The starting design is a nanobody that sits against a largely helical face of its target, a DUF2249 domain-containing protein from Chloroflexota. All structures here are models, and every effect on binding is a prediction made by evaluating them, not a measurement.

Target sequence: MQSVQEIDLRGVPMPGHLKRAISALNEVAEGSEIILTTDQDVVMKYVPSAAAQLRIRVHMSMPAENLWELTLKPTNKEY

Starting nanobody: QVQLVESGGGLVQAGGSLRLSCAASESIAYSIVGGWFRQAPGPEREFVATIDNGNRNAYYRNSVKGRFTISRDNAKNTVYLQMNNMKPEDTAVYYCAAFRLRLGGPLYLTIYWGQGTQVTVSS

This is the structural model for those sequences.
């Protein structure tokens, strides 16, 4: 059963880059689990506040300079 | 509804400079990104530069780094693009954009576009 989607935004130009990042957060709020890769730190600037409002757990790592990997999971999921 | 109006376009010799302005009809203090895009004949509209709303975090396409500078003045509801050392390949219609993040249930991004201003760089 597939439950984790990987989305790589490297090379995606604006405005689509930011649009896709935002739609990913909405999908996580609806129950999806997503690993999101971005090379634009404007995504990192706004993700924490947006995730807090949508009750999304965020784990972030920086595997390279100017590269962020976000693991996004809902927090209101029932078990 | 936000309306954006570009100004400052025109004809310039290679090596010259132009400054573009983008005035907004309403406050854009809530916009998270201000930006400039351009479209030459044929290809789709391409990213030129963006700047966030609070800090001097600006992002540029590689071909304009060091030559172009984006800035914004939230008190004047205006985004600027200073273009120096211009080259014929910079010839395009330049569009400004303002990005606003909305939290009305799901998140969504509202993007306001200007009508465009022609920039022509002669060799």
């Amino acid at each position: 059963m597939q439950s984790v989607q990987e989305i790589d935004l490297r090379g995606v130009p604006m405005p689509g880059h930011l649009k896709r990042a935002i739609s990913a957060l909405n999908e996580v709020a609806e129950g999806s689990e997503i690993i999101l890769t971005t090379d634009q730190d404007v995504v990192m600037k706004y993700v924490p506040s947006a995730a807090a409002q949508l009750r999304i757990r965020v784990h972030m790592s920086m595997p390279a300079e100017n590269l962020w990997e976000l693991t996004l999971k809902p927090t209101n999921k029932e078990y | 509804q936000v309306q954006l109006v570009e100004s400052g376009g025109g004809l310039v010799q290679a090596g010259g400079s132009l400054r573009l302005s983008c005035a907004a009809s309403e406050s854009i203090a809530y916009s998270i990104v201000g930006g400039w895009f351009r479209q030459a004949p044929g290809p789709e509209r391409e990213f030129v530069a963006t700047i966030d709303n609070g800090n001097r975090n600006a992002y540029y396409r590689n071909s304009v780094k060091g030559r172009f500078t984006i800035s914004r003045d939230n008190a004047k509801n205006t985004v600027y693009l200073q273009m120096n050392n211009m080259k014929p390949e910079d010839t395009a219609v330049y569009y400004c954009a303002a990005f606003r993040l909305r939290l009305g249930g799901p998140l969504y991004l509202t993007i306001y576009w200007g009508q465009g201003t022609q920039v022509t760089v002669s060799s």

Residues are numbered sequentially along each chain, without an antibody numbering scheme. The binder's CDR3 lays F99, L101, L107, L109 and I111 across a mostly nonpolar stretch of the target, formed by M14, P15, L18, K19, I22, L25, A50 and L54. Binder framework residues F37, F47 and W113 gather around target M14 and P15. In CDR1, I32 rests on target L18 and Y46, and in CDR2, Y59 hydrogen-bonds to target D41. Each mutant is compared with the parent sequence, meaning the best design up to that point.

L107M/L109F is predicted to destabilize the complex. In the parent sequence, L107 nestles among target I22, L25, A50 and L54, with a backbone hydrogen bond to target N26, while L109 covers target L18, K19 and I22. The mutant cannot be placed reliably. Both replacements are nonpolar, so shape may be the problem, though their effects cannot be separated.

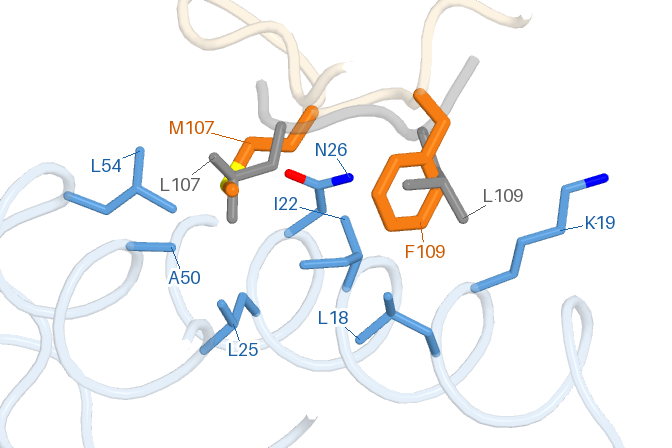
L107M/L109F near target L18, I22, L25 and L54, with old side chains in gray, new ones in orange and target residues in blue. Only one of the repeated predictions is pictured each time, with dashes for its possible hydrogen bonds; the text goes by what most predictions agree on, which may be fewer bonds.

With F99E/L101T, predicted affinity falls sharply. Binder F99 ordinarily covers target M14, P15 and L18, and L101 leans on target I22. No dependable pose emerges, plausibly because a carboxylate and a small polar side chain are poor covers for this greasy surface.

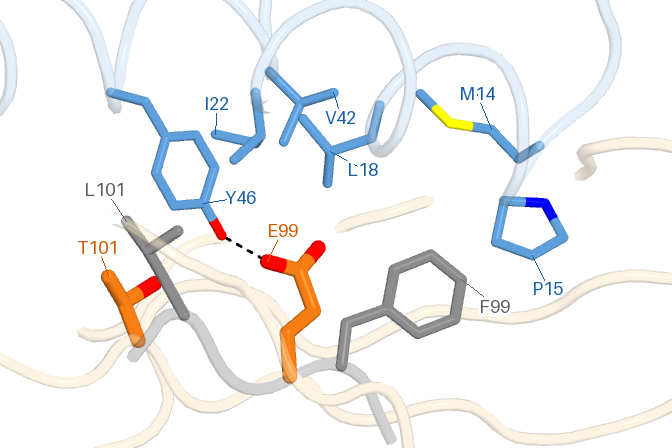
F99E/L101T with target M14, P15, L18 and I22.

G54V/Y59E/L107Y lowers predicted affinity. Binder G54 has no consistent contact to lose, but Y59E replaces a hydrogen-bond partner of target D41 with a like charge, and L107Y brings a bulky ring to the leucine's site. Either could hurt, and the mutant's placement is too uncertain to tell.

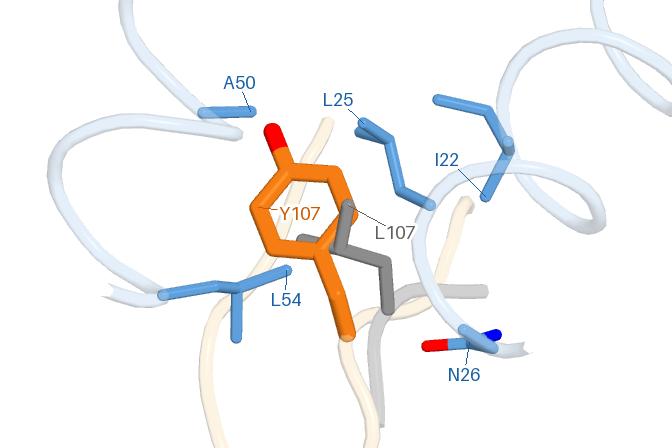
L107Y beside target I22, L25, N26, A50 and L54.

V33A/D52E/P106R is predicted to destabilize the complex. Before the changes, binder V33 only grazes target L18 and V42, P106 grazes target N26, and D52 makes no lasting contact. These sparse contacts do not explain the loss, and the mutant has no reliable pose.

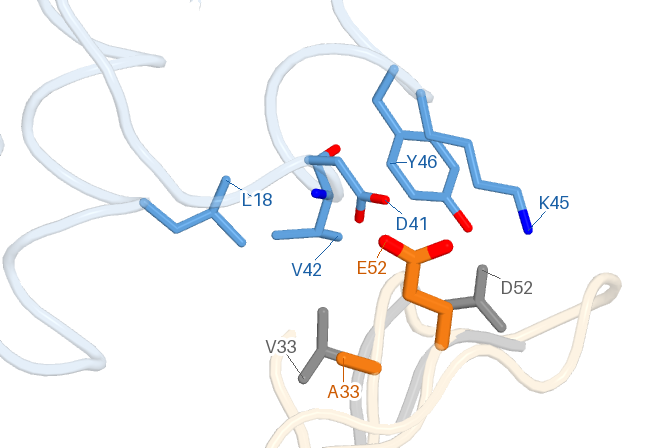
D52E and V33A, laid onto the earlier design's pose, near target L18, D41, V42, K45 and Y46.

Predicted affinity falls with I111M. The binder's isoleucine lies against target P15, and with methionine the binding mode becomes uncertain. A compact, branched side chain may fit the proline ring better than a long, flexible one.

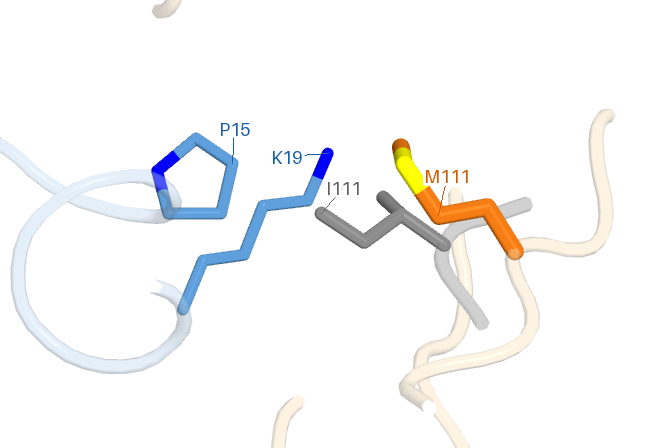
I111M next to target P15 and K19.

P106R on its own is predicted to stabilize the complex. Where proline hardly reached target N26, arginine lies along it and forms a salt bridge with target E30. Elsewhere, binder N57 and Y59 gain hydrogen bonds to target D41. The new charge pair is a likely source of the gain, and the earlier triple mutant's loss now points to V33A, D52E or both. P106R joins the parent sequence.

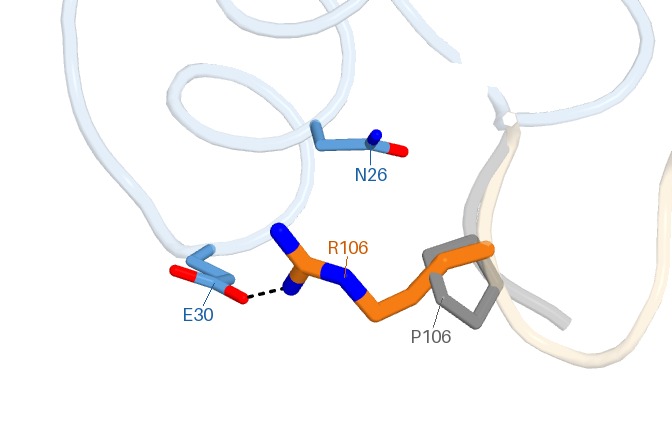
P106R with target N26 and E30.

For N55Y/L107D, predicted affinity drops steeply, and the models settle on no clear pose. Binder N55 only skims target D41 and K45, whereas L107 sits against target L25, A50 and L54. Burying an aspartate there would be costly, making it the likelier cause, although the tyrosine may contribute.

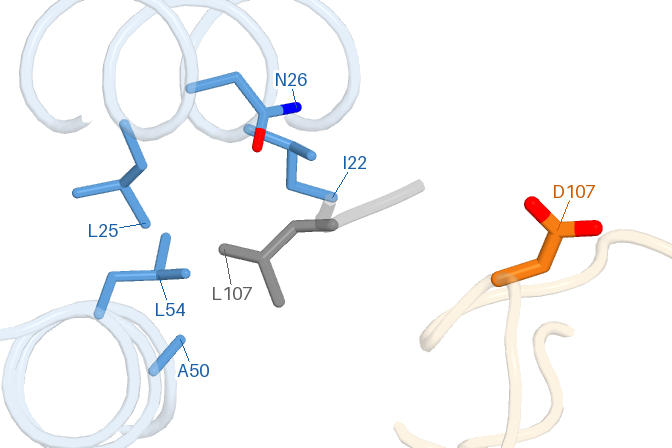
L107D, laid onto the earlier design's pose, among target I22, L25, N26, A50 and L54.

F99G/L103I/L107R is predicted to destabilize the complex severely, and the binder adopts a different pose. G99 gives up the phenylalanine's contact with target M14 and P15, and I103 loses the leucine's contact with target Q53. Binder R107 still touches target L54 and hydrogen-bonds to the backbone of target Q53, but it comes close to the like charge of target R55. Lost nonpolar contact and repulsion probably both count.

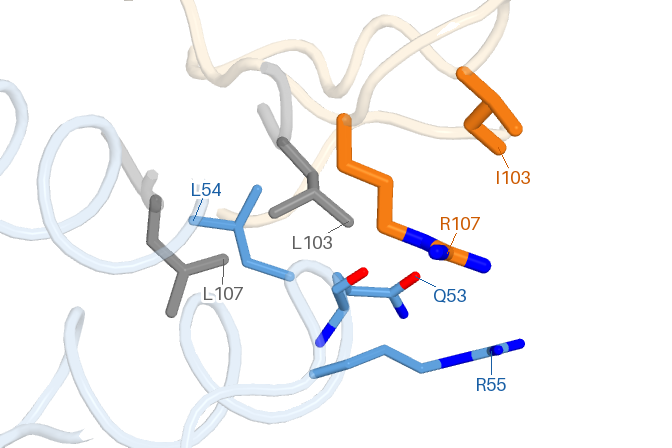
L107R and L103I near target Q53, L54 and R55, with the old binder laid onto the new pose.

A large fall in predicted affinity follows V33A/N53A/L101F. Binder position 33 loses its light contact, and A53 merely brushes target K45, lacking the asparagine's hydrogen bond to target Y46. At position 101, phenylalanine lies on target Y46 and A50, whereas leucine lay on target I22. The ring's new contacts apparently cannot offset what the changes remove.

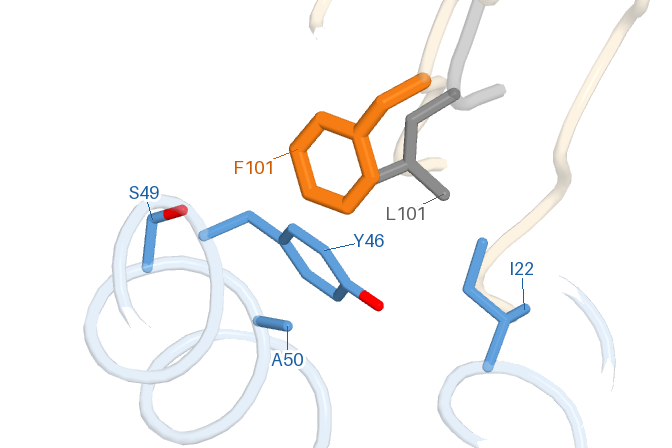
L101F with target I22, Y46, S49 and A50.

D52L leaves predicted affinity about where it was. In the current parent sequence, the aspartate touches target V42 and sits near the like charge of target D41. Leucine removes that repulsion and contacts target V42, K45 and Y46. Why this brings no gain is not evident from the contacts, and the change is not kept.

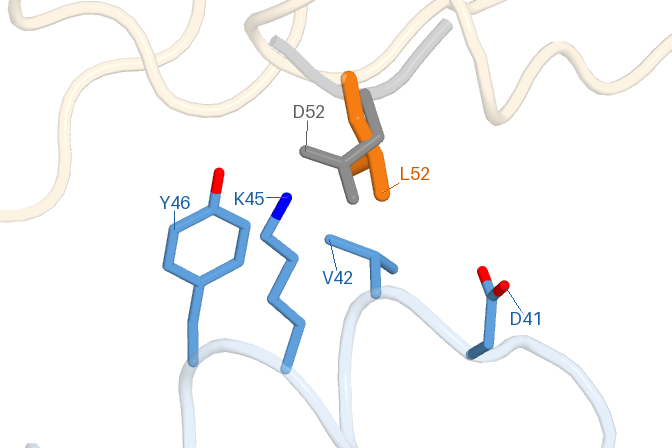
D52L among target D41, V42, K45 and Y46.

N55K/I111V is predicted to destabilize the complex. K55 loses the asparagine's faint contacts with target D41 and K45, and the shorter V111 only grazes target P15 and K19. Binder I32 gains a backbone hydrogen bond to target Y46 but leaves target L18, and binder N57 loses its bond to target D41. Taken with I111M, this suggests that isoleucine fits P15 particularly well, though N55K may share the blame.

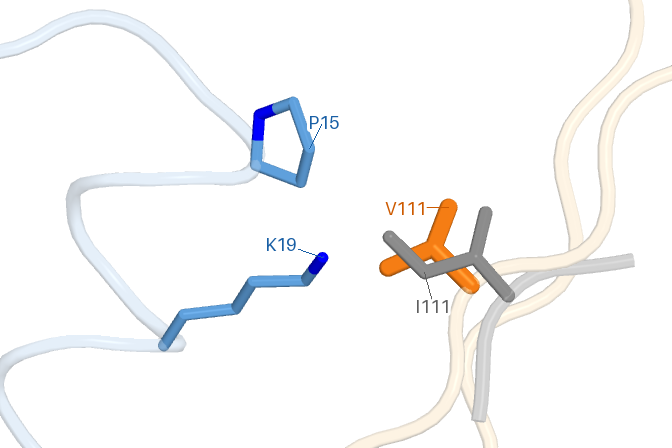
I111V beside target P15 and K19.

Predicted affinity falls a long way with V33H/Y108F/L109F. In the parent sequence, V33 lightly touches target L18 and V42, Y108 lightly touches target I22, and L109 rests firmly on target L18 and I22. The mutant has no trustworthy pose. Larger rings at binder positions 33 and 109 may crowd the area around target L18, but neither is tested alone.

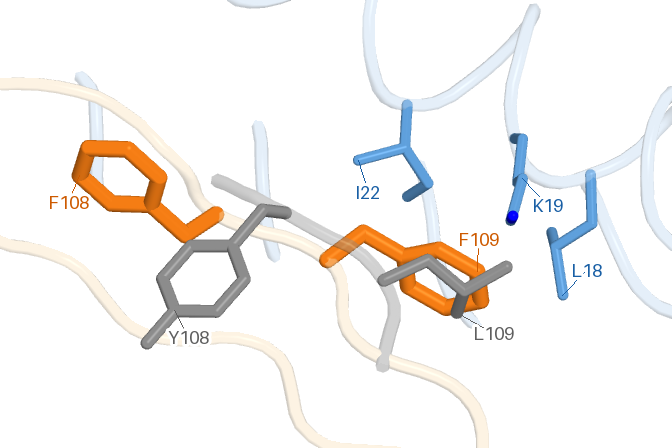
L109F and Y108F near target L18, K19 and I22.

T50I/N57Y is predicted to stabilize the complex. I50 keeps the threonine's contact with target M14 and extends to target V42. Y57 gives up the asparagine's hydrogen bond to target D41 but lies against both D41 and K45. Binder D52 and N53 also engage target K45, while I32 trades contact with target L18 for a backbone hydrogen bond to target Y46. Broader packing by CDR2 may explain the gain, and both changes are carried forward.

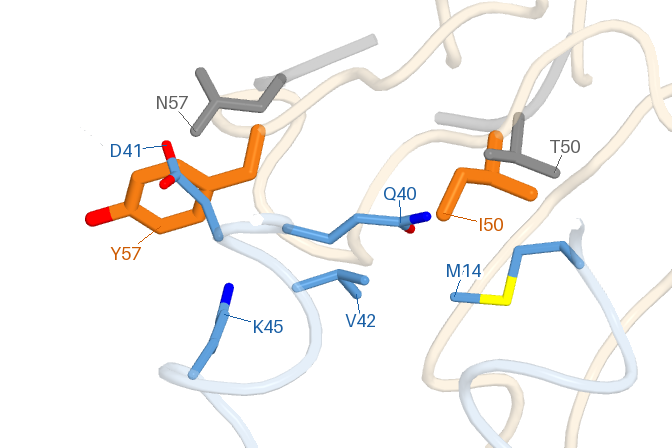
N57Y and T50I with target M14, Q40, D41, V42 and K45.

With I50V/D52Y/Y59L, predicted affinity rises. Binder D52, which by now forms a salt bridge with target K45, gives way to a ring that spreads over target D41, V42, K45 and Y46. V50 retains only a light touch on target M14, and L59 meets target Q40 as the tyrosine did. Binder N53 loses hydrogen bonds to target K45 and Y46 but packs against K45, and F99 gains contact with target M14. The broad coverage by Y52 is a plausible cause, though it is not isolated. All three changes enter the parent sequence.

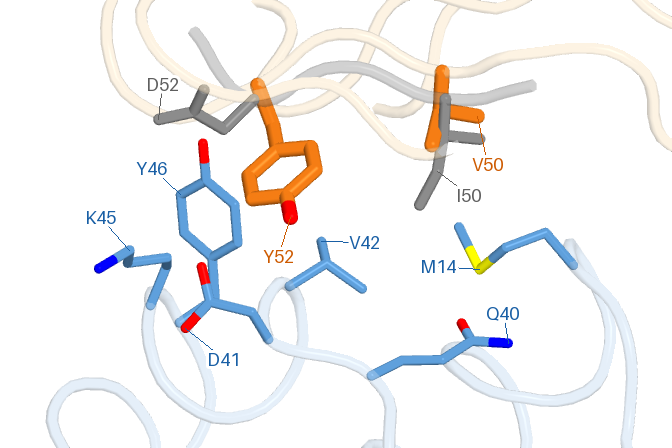
D52Y and I50V with target M14, D41, V42, K45 and Y46.

Y57A makes essentially no difference to predicted affinity. Alanine loses the ring's contact with target K45, and binder Y52 also leaves that lysine. New hydrogen bonds, from Y52 to target D41 and from binder N53 to target K45, may compensate. The ring at position 57 appears dispensable here, but the parent sequence stays as it is.

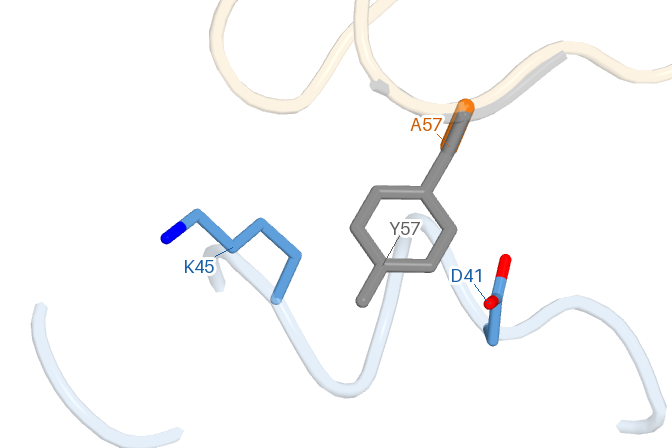
Y57A near target D41 and K45.

Under Y57F, predicted affinity holds steady. Phenylalanine rests on target K45 just as tyrosine does, suggesting that the hydroxyl contributes little. Tyrosine is retained.

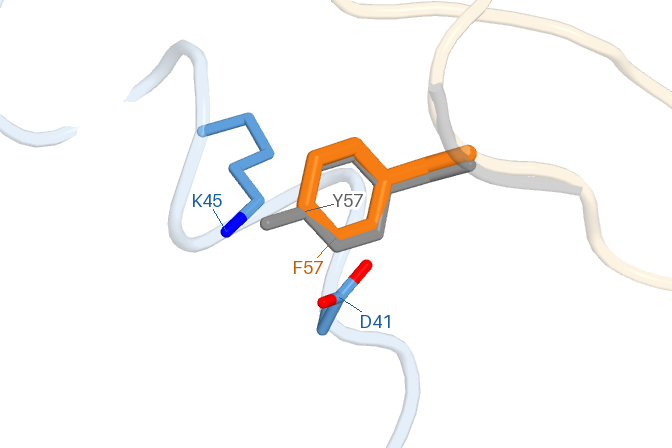
Y57F beside target D41 and K45.

Y52W is predicted to destabilize the complex. Tryptophan contacts target D41, V42, K45 and Y46, as tyrosine does, but binder N53 loses its backbone hydrogen bond to target Y46 and Y57 loses contact with target K45. The larger ring may push its CDR2 neighbors out of place, and the change is not kept.

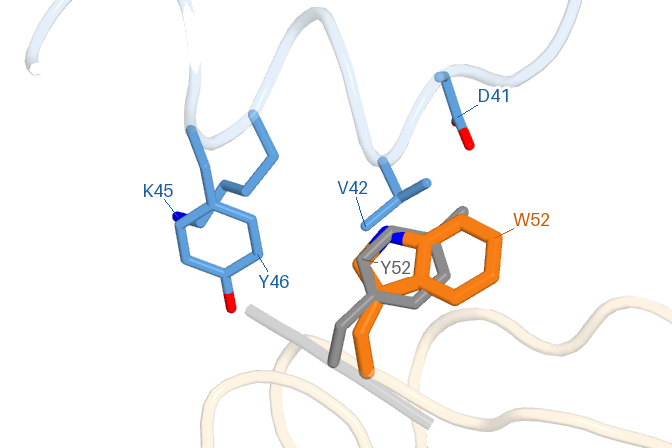
Y52W against target D41, V42, K45 and Y46.

The best design overall is T50V/D52Y/N57Y/Y59L/P106R relative to the start. Its predicted affinity is far higher, and its interface is modelled with confidence.

Final sequence: QVQLVESGGGLVQAGGSLRLSCAASESIAYSIVGGWFRQAPGPEREFVAVIYNGNRYALYRNSVKGRFTISRDNAKNTVYLQMNNMKPEDTAVYYCAAFRLRLGGRLYLTIYWGQGTQVTVSS

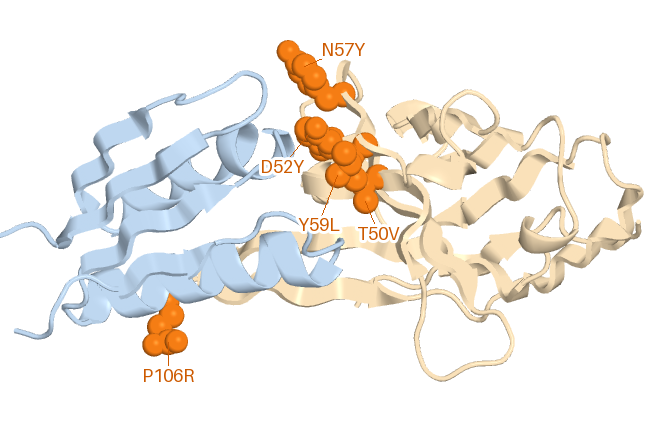
The whole final complex, with the target in pale blue, the binder in pale orange and side chains that differ from the start as orange spheres.

Against this target, the predictions favor a closely fitted nonpolar core. Binder F37, F47 and F99 cover target M14, with F37, F99 and I111 on target P15. Leucines at binder positions 101, 107 and 109 span the target surface from L18 and I22 to L25, A50 and L54. At the edge of this core, arginine at binder position 106 is favored, reaching target N26 and E30.

On the CDR2 side, the predictions favor tyrosine at binder position 52, in the company of V50 and L59, to cover target D41, V42, K45 and Y46. Backbone hydrogen bonds tie binder I32 and N53 to target Y46, and binder L107 to target N26. Position 57 is permissive, accepting alanine, phenylalanine or tyrosine.

The predictions argue against tryptophan at binder position 52 and methionine at 111. Charged side chains at 99 or 107, removal of the ring at 99, and bulkier rings in place of the core leucines also look best avoided, although that evidence comes only from mutants with several changes.